Mutating a minibinder against a Bacteroidota HMA domain-containing protein

The target was an HMA domain-containing protein from Bacteroidota.

Target sequence: MTPIIEIFQTNVDSESIAQTILTEINNLFPELVVNFDLEDCDRILRLVTPSYDFVPKVSAILVDSGYQCEVLPDDISY

Starting binder sequence: DYALLKKLSKNERRKLVKIYKKYAYGLAPIVPRDSSFEKKAEAFYRDAREQGLTKFSKKEYKQVYREIHDLYERYRAEKKKANAANQ

Modelled complex:
């Protein structure tokens, strides 16, 4: 099984909020590997997942909590 | 602009973007996030070749890495500018 890697732009700006979100994701989906890069100007969330089905579920967790979360698209126009 | 990306099929671009994300954002342990641009581009080329993407030379695949990098930096900058305008 080849893991899927996705990168999300977010506006999560504190370590405590980031940890709360990571814990929530892992409680619901223990098979996922998630971490934040809060030093990135876009507060990047990195996801390693076995299936594309988890991508909208992860973004929904952030959005439902009141944060921006947008996957970095694979097909950006020139 | 983006001359090499335009020469690739949609499927080839999709594969190369996935490899780009692996090395650009620190998901490969041997190429940490703070590695040089050149080290990341080199790792990208080697991984692409291992996956059977051999249409271009080493120099050309390193340029593909740069083109994808520039495309995403443009995208991220435009999204940040749009978000700031809405505040």
């Amino acid at each position: 099984m080849t893991p899927i890697i996705e990168i999300f732009q977010t506006n999560v700006d504190s370590e405590s909020i980031a940890q709360t979100i990571l814990t929530e994701i892992n409680n619901l989906f223990p098979e996922l590997v998630v971490n934040f890069d809060l030093e990135d100007c876009d507060r990047i969330l990195r996801l390693v997942t076995p299936s594309y089905d988890f991508v909208p579920k992860v973004s929904a967790i952030l959005v439902d909590s009141g944060y921006q979360c947008e996957v970095l698209p694979d097909d950006i126009s020139y | 602009d983006y001359a090499l990306l335009k020469k690739l099929s949609k499927n080839e671009r999709r594969k190369l973007v996935k490899i780009y994300k692996k090395y650009a954002y620190g998901l490969a342990p041997i190429v940490p996030r703070d590695s040089s641009f050149e080290k990341k581009a080199e790792a990208f080329y080697r991984d692409a070749r291992e996956q059977g993407l051999t249409k271009f030379s080493k120099k050309e695949y390193k340029q593909v890495y740069r083109e994808i990098h520039d495309l995403y930096e443009r995208y991220r900058a435009e999204k940040k500018k749009a978000n700031a305008a809405n505040q």

All structures and binding outcomes here were computed predictions, not laboratory measurements.

The first candidate carried p.Ser35Ala/p.Arg74Lys. The binder's Ser35 sat in a loop without lasting target contact, while Arg74, in helix 4, hydrogen-bonded to the target's Ser77 backbone and leaned on its Tyr78. The variant was predicted to bind about as well as the starting design, which remained the current lead. Neither new residue engaged the target, suggesting that the arginine's contacts were dispensable.

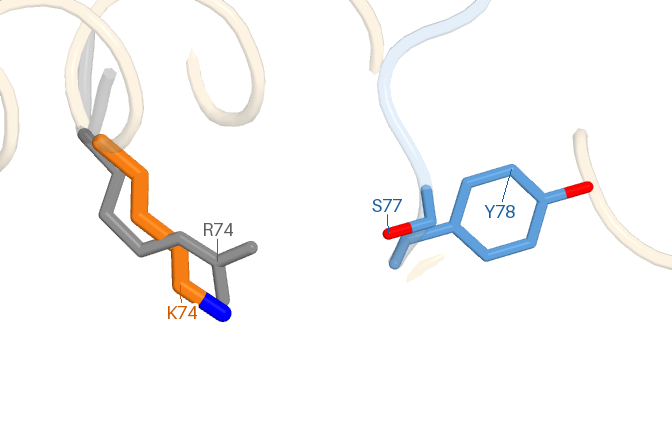
The p.Arg74Lys site, with the old side chain in gray, the new one in orange, and target Ser77 and Tyr78 in blue. In every panel, a dashed line is a polar contact in that particular model; the text goes by what most predictions agree on, which may be fewer bonds.

Next came p.Arg33Ser/p.Tyr72Met. Binder loop residue Arg33 formed a salt bridge with target Asp37 but lay near the like-charged Arg46. Tyr72, in helix 4, touched target Leu72 and Ile76 and hydrogen-bonded to the Pro73 backbone. In the predictions, this pair outperformed the current lead and replaced it. Ser33 only grazed the target, Met72 kept both hydrophobic contacts, and binder Arg14 and Lys18 settled against target Asp74. Either a better-fitting side chain at 72 or less repulsion at 33 could have helped.

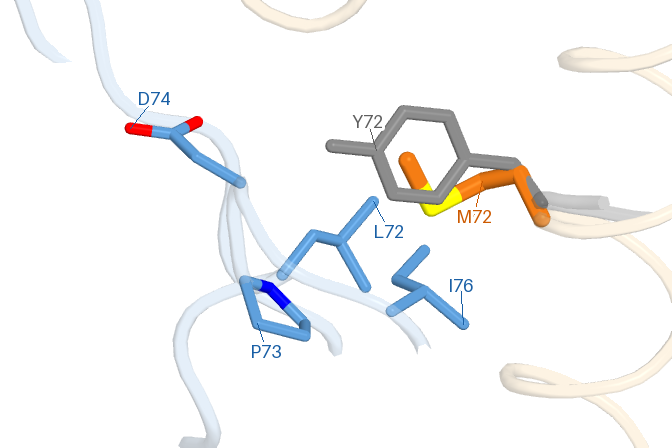
Mutation p.Tyr72Met beside target Leu72, Pro73, Asp74 and Ile76.

The p.Leu71Val/p.Lys80Tyr candidate altered helix 4. Binder Leu71 rested against target Ile76 and Tyr78, while Lys80 hydrogen-bonded to the target's Cys41 backbone and paired with its Asp42. With these mutations, predicted affinity fell sharply. The binder could not be placed reliably, leaving no new contacts to inspect. A shorter hydrophobic side chain and a lost charge were both plausible causes.

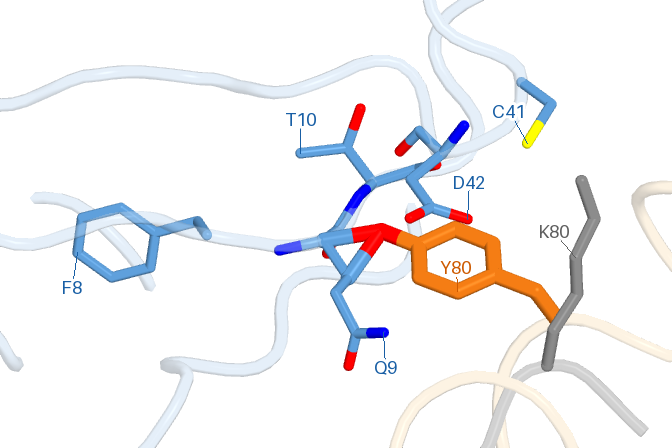
Mutation p.Lys80Tyr with target Gln9, Cys41 and Asp42.

In p.Arg14Lys/p.Asn83Ala, the binder gave up a helix 2 arginine lying against target Asp74 and Asp75 and a helix 4 asparagine touching target Gln68. For this variant, modelled binding persisted essentially unchanged. Lys14 touched both aspartates, so it probably stood in adequately for arginine. Ala83 hardly reached Gln68, and binder Lys79 and Lys80 lost salt bridges without evident net cost. Neither mutation was kept.

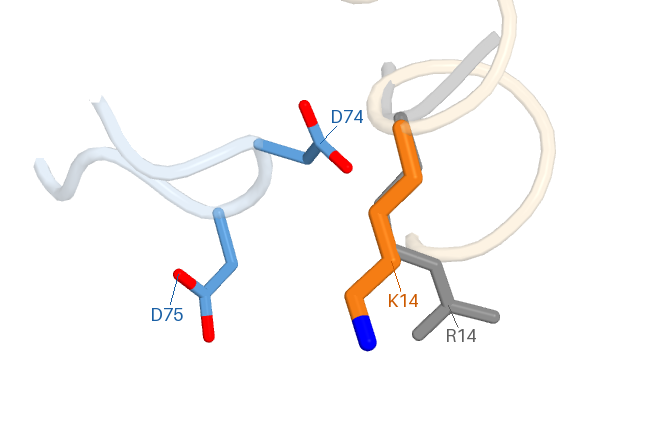
Mutation p.Arg14Lys next to target Asp74 and Asp75.

Two binder tyrosines changed in p.Tyr25Phe/p.Tyr75Glu. Tyr25, in helix 2, lay against target Ile7 and Leu72, its backbone hydrogen-bonding to Arg46. Tyr75, in helix 4, covered target Leu72, Pro73 and Ile76. Predicted binding was greatly diminished by the pair, and no dependable bound arrangement emerged. Placing a charged glutamate on a hydrophobic patch was probably costly, though the missing hydroxyl at position 25 could also have mattered.

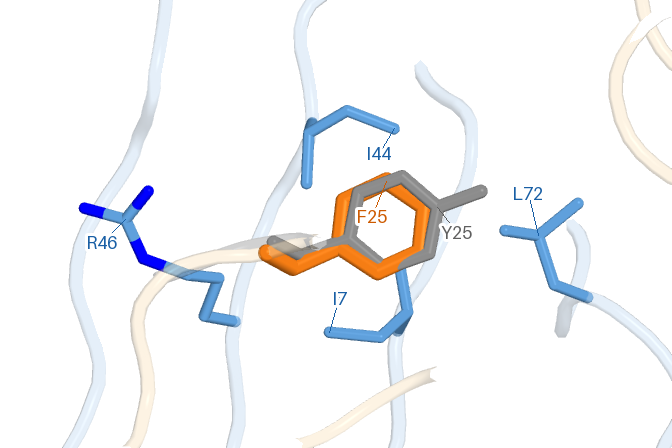
Mutation p.Tyr25Phe among target Ile7, Ile44, Arg46 and Leu72.

The single mutation p.Lys22Leu replaced a helix 2 lysine that touched target Ile5. It made predicted binding weaker. Leucine touched the same residue, so the contacts did not explain the drop.

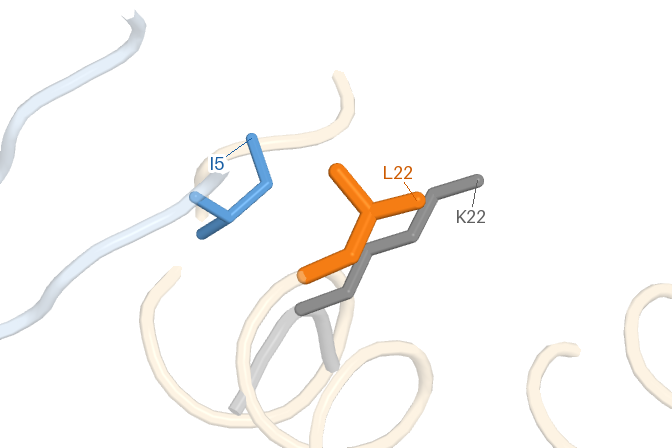
Mutation p.Lys22Leu beside target Ile5.

With p.Ser33Arg, the binder's loop serine, which only brushed target Asp37 and Arg46, reverted to arginine. The variant behaved in the predictions as an equal of the current lead, and serine stayed. Arg33 formed salt bridges with target Asp37 and Glu39, perhaps too exposed to water to add much. Since this candidate differed from the start only by Met72, the earlier gain could be credited to the methionine.

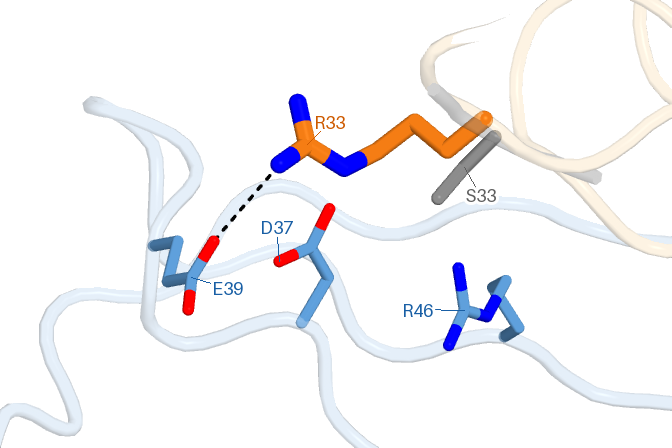
Mutation p.Ser33Arg with target Asp37, Glu39 and Arg46.

Mutation p.Lys18Gln removed a helix 2 charge that paired with target Asp74 and hydrogen-bonded to target Tyr52. This candidate was predicted to outperform the current lead by a wide margin and took its place. Gln18 nestled against target Ile4 and Ile5 and hydrogen-bonded to the Ile5 backbone. Binder Lys21 gained contacts with target Ile5 and Pro73, and binder Arg13 switched from target Tyr78 to Asp75. A neutral amide probably suited this target strand, where it could satisfy a backbone group without holding a charge beside isoleucines.

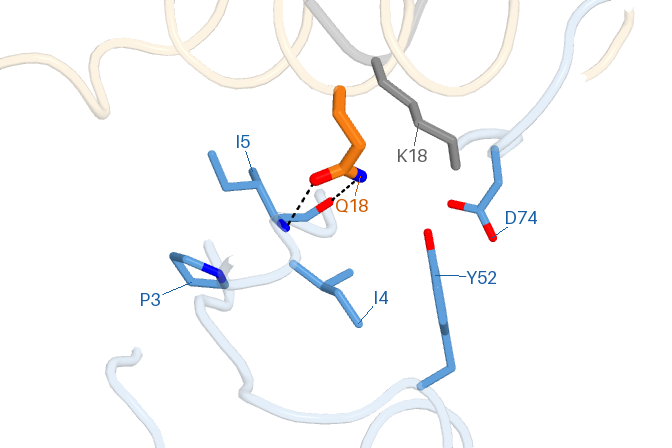
Mutation p.Lys18Gln among target Ile4, Ile5, Tyr52 and Asp74.

The p.Tyr25Met/p.Lys80Leu candidate replaced the binder's ring on target Ile7 and Leu72, along with its lysine at target Cys41 and Asp42. With both changes, expected affinity decreased steeply. Met25 kept Ile7 and the backbone bond to target Arg46 but lost Leu72, while Leu80 scarcely met the lysine's former partners. Thinner packing and the missing salt bridge may both have contributed.

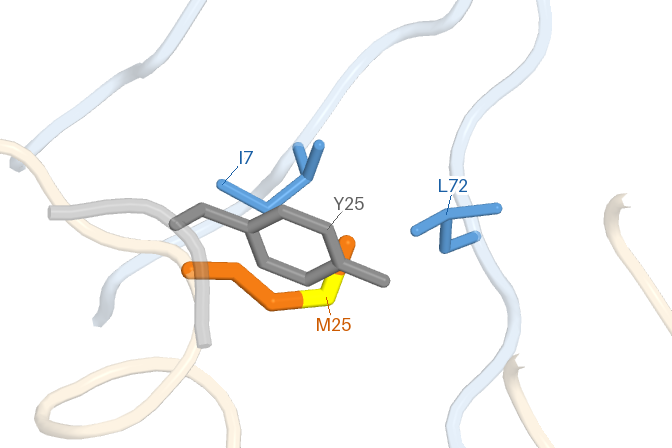
Mutation p.Tyr25Met next to target Ile7 and Leu72.

In p.Ser33Lys/p.Met72Gln, the old binder residues were the serine skimming target Asp37 and Arg46 and the methionine seated on target Leu72, Pro73 and Ile76. For this variant, predicted binding deteriorated. Lys33 gained a salt bridge to Asp37, but Gln72 held only Ile76. Because a positive charge at 33 had already been tolerated, the likelier culprit was the polar glutamine on a hydrophobic surface.

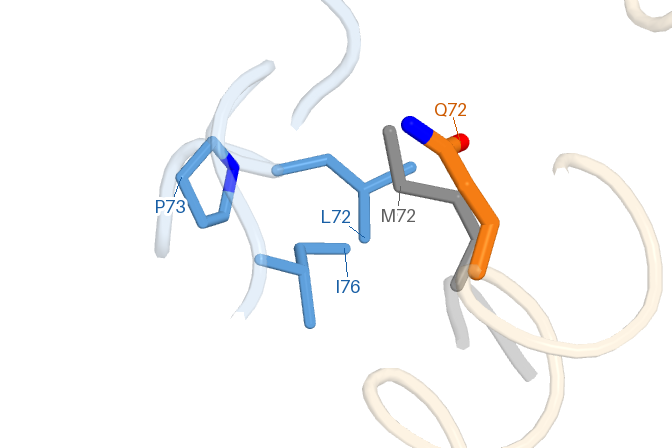
Mutation p.Met72Gln with target Leu72, Pro73 and Ile76.

Then came p.Arg14His/p.Lys80Ile, altering the binder's arginine against target Asp75 and its lysine at target Cys41 and Asp42. Computed binding was severely diminished by the pair. His14 hydrogen-bonded to target Tyr52 and the Asp74 backbone, whereas Ile80 made only glancing contact with Asp42. Losing the lysine's polar bonds may have outweighed the new ones, although the histidine was not tested alone.

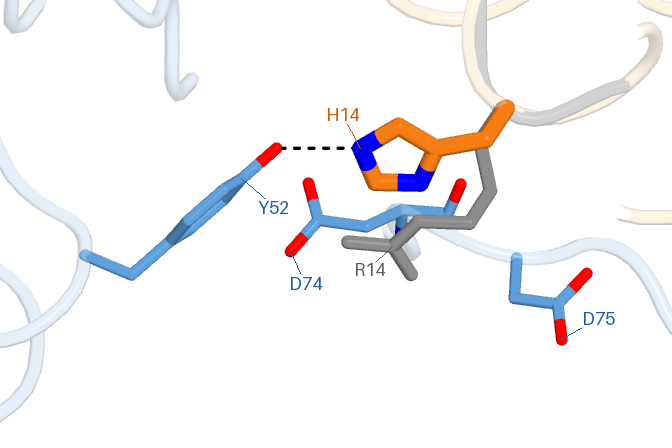
Mutation p.Arg14His beside target Tyr52, Asp74 and Asp75.

The p.Val17Thr/p.Ser33Pro candidate changed a helix 2 valine resting on target Asp74 and the loop serine at the edge of the interface. Together they made modelled binding much weaker. Thr17 added a hydrogen bond to the Asp74 backbone and Pro33 had no lasting partner, while binder Gln18 and Lys21 lost their packing against target Ile4 and Ile5, respectively. Threonine may have shifted the helix, or proline may have strained the loop.

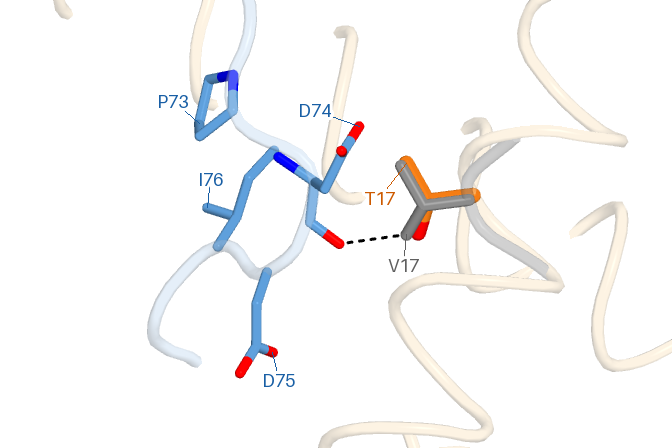
Mutation p.Val17Thr among target Pro73, Asp74, Asp75 and Ile76.

Two binder lysines changed in p.Lys10Arg/p.Lys80Asn. Lys10, in helix 2, just reached target Asp75, and Lys80 held target Cys41 and Asp42. The variant behaved as a poorer binder in the predictions. Arg10 formed a salt bridge with Asp75, but Asn80 managed only a hydrogen bond to Asp42. That remnant might explain why the loss was milder than in the other Lys80 candidates, though each had a different second mutation.

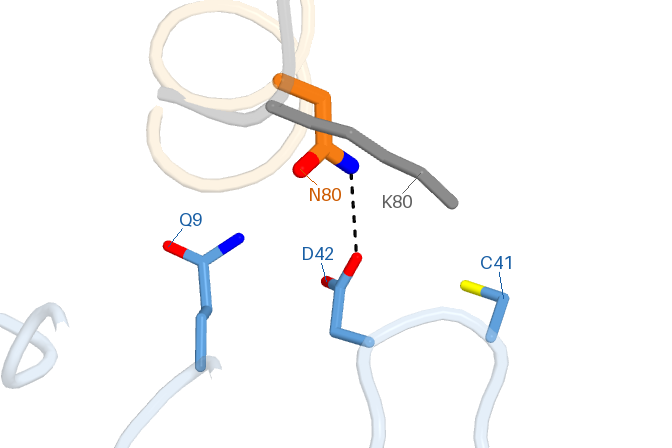
Mutation p.Lys80Asn with target Gln9, Cys41 and Asp42.

Mutation p.Arg76Trp replaced a helix 4 arginine that formed salt bridges with target Asp40 and Asp42 and also contacted Gln9 and Leu72. The candidate was predicted to fall far short of the current lead. Tryptophan lay against target Gln9, Glu70 and Leu72, but both salt bridges and a hydrogen bond to Gln9 were gone. Bulk apparently could not replace positive charge at this acidic loop.

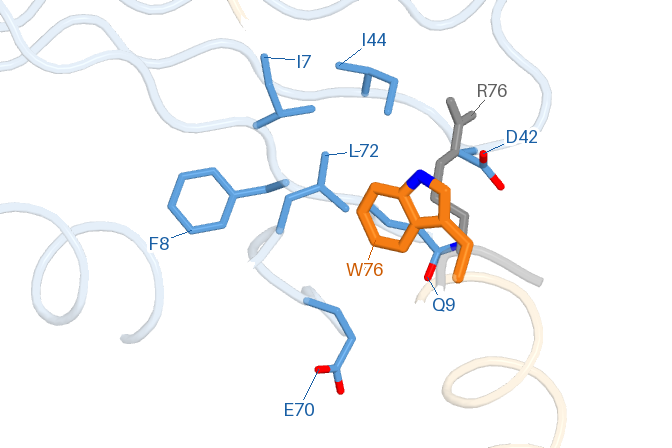
Mutation p.Arg76Trp among target Gln9, Asp42, Glu70 and Leu72.

Next, p.Ser35Gly changed a binder loop residue with no persistent target partner. With this mutation, predicted affinity dropped a long way. Glycine made no contact either, and binder Lys79 slipping off target Glu70 hardly explained so large an effect. Since an earlier candidate had tolerated alanine here, glycine's flexibility may have loosened the loop.

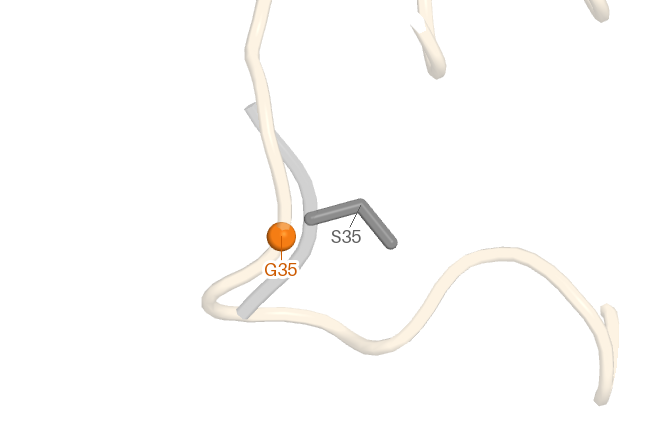
Mutation p.Ser35Gly, with no target residue near enough to draw.

The p.Ser33Ala candidate removed the hydroxyl from the binder serine near target Asp37 and Arg46. For this variant, computed binding stayed about the same, and the current lead was retained. Alanine brushed the same residues, consistent with a position that contributed little directly.

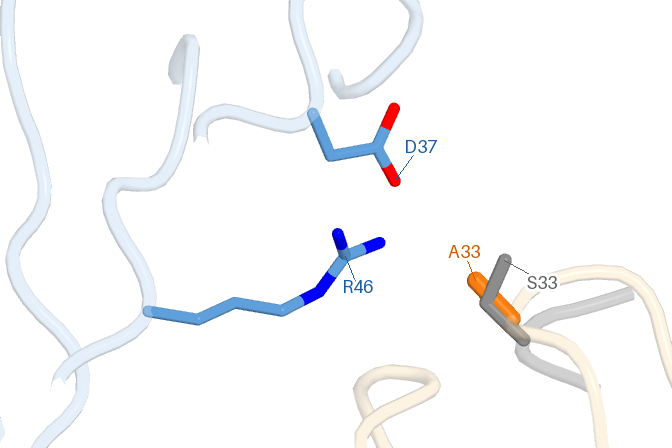
Mutation p.Ser33Ala next to target Asp37 and Arg46.

In helix 2, p.Lys21Ile replaced a lysine that lay along target Ile5, Ile7 and Leu72, bridged Glu6 and Asp74, and hydrogen-bonded to the Leu72 and Pro73 backbones. Predicted binding was drastically diminished by the change, and the binder had no trustworthy placement. Short, branched isoleucine presumably lacked both the reach and the charged tip to tie these parts of the target together.

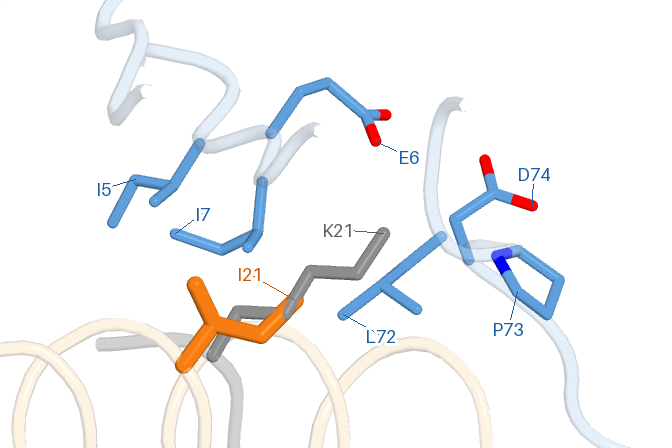
Mutation p.Lys21Ile among target Ile5, Glu6, Ile7, Leu72, Pro73 and Asp74.

Mutation p.Glu73Met changed a helix 4 glutamate that had no regular contact with the target. It made predicted binding stronger, and the candidate became the current lead. Methionine did not engage the target either, so contacts offered no explanation. Removing a negative charge may have eased repulsion from the acidic target, or methionine may have steadied the helix.

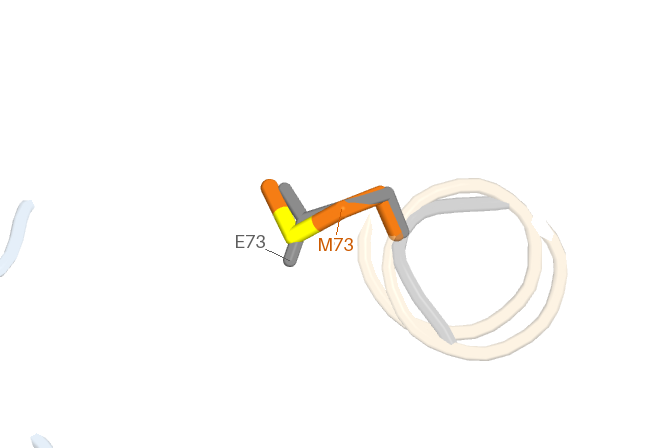
Mutation p.Glu73Met, with no target residue near enough to draw.

The p.Tyr25Trp candidate enlarged the binder ring that sat on target Ile7, Ile44 and Leu72. The variant behaved as a far poorer binder in the predictions. Tryptophan kept those contacts and added packing against target Arg46, but binder Arg14, Val17 and Lys80 each lost an interaction. The larger ring may have nudged the rest of the interface out of position.

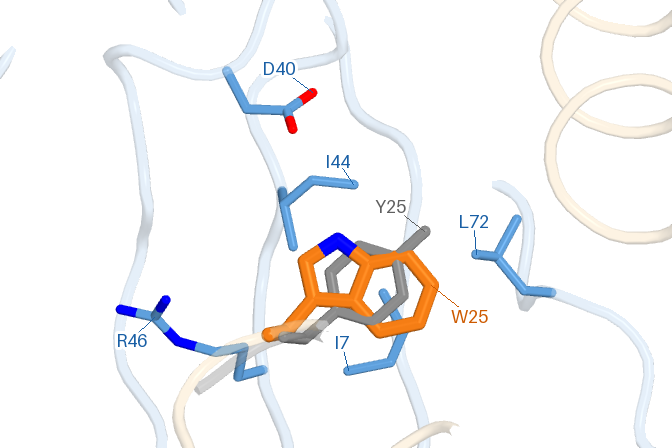
Mutation p.Tyr25Trp with target Ile7, Ile44, Arg46 and Leu72.

The best design overall carried p.Lys18Gln/p.Arg33Ser/p.Tyr72Met/p.Glu73Met. It ranked far above the start in predicted binding, with a confidently modelled interface.

Final binder sequence: DYALLKKLSKNERRKLVQIYKKYAYGLAPIVPSDSSFEKKAEAFYRDAREQGLTKFSKKEYKQVYREIHDLMMRYRAEKKKANAANQ

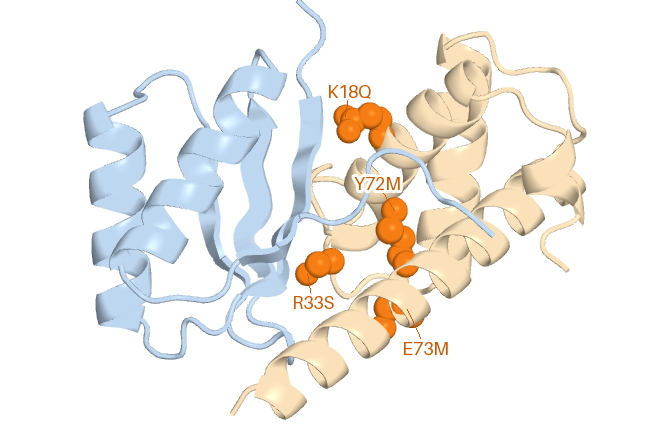
The final complex, with the target in pale blue, the binder in pale orange, and side chains that differ from the start as orange spheres.

Against this target, the predictions favored an interface carried by binder helices 2 and 4. On helix 2, that meant glutamine at 18 for the target's Ile5 backbone, lysine at 21 between target Glu6 and Asp74, and tyrosine at 25 on the hydrophobic patch around target Ile7. On helix 4, it meant flexible, hydrophobic methionine at 72 against target Leu72, Pro73 and Ile76, and arginine at 76 facing target Asp40 and Asp42. The binder's Tyr75 and Lys80 also looked worth keeping, although they were only changed in pairs.

Away from those contacts, the predictions preferred methionine to glutamate at binder position 73 and accepted serine, alanine or arginine at 33. They disfavored removing the positive charge at 21 or 76, tryptophan at 25, leucine at 22, glycine at 35 and, less certainly, glutamine at 72. Added contacts at the rim did not rescue candidates that had lost central packing or charge pairing.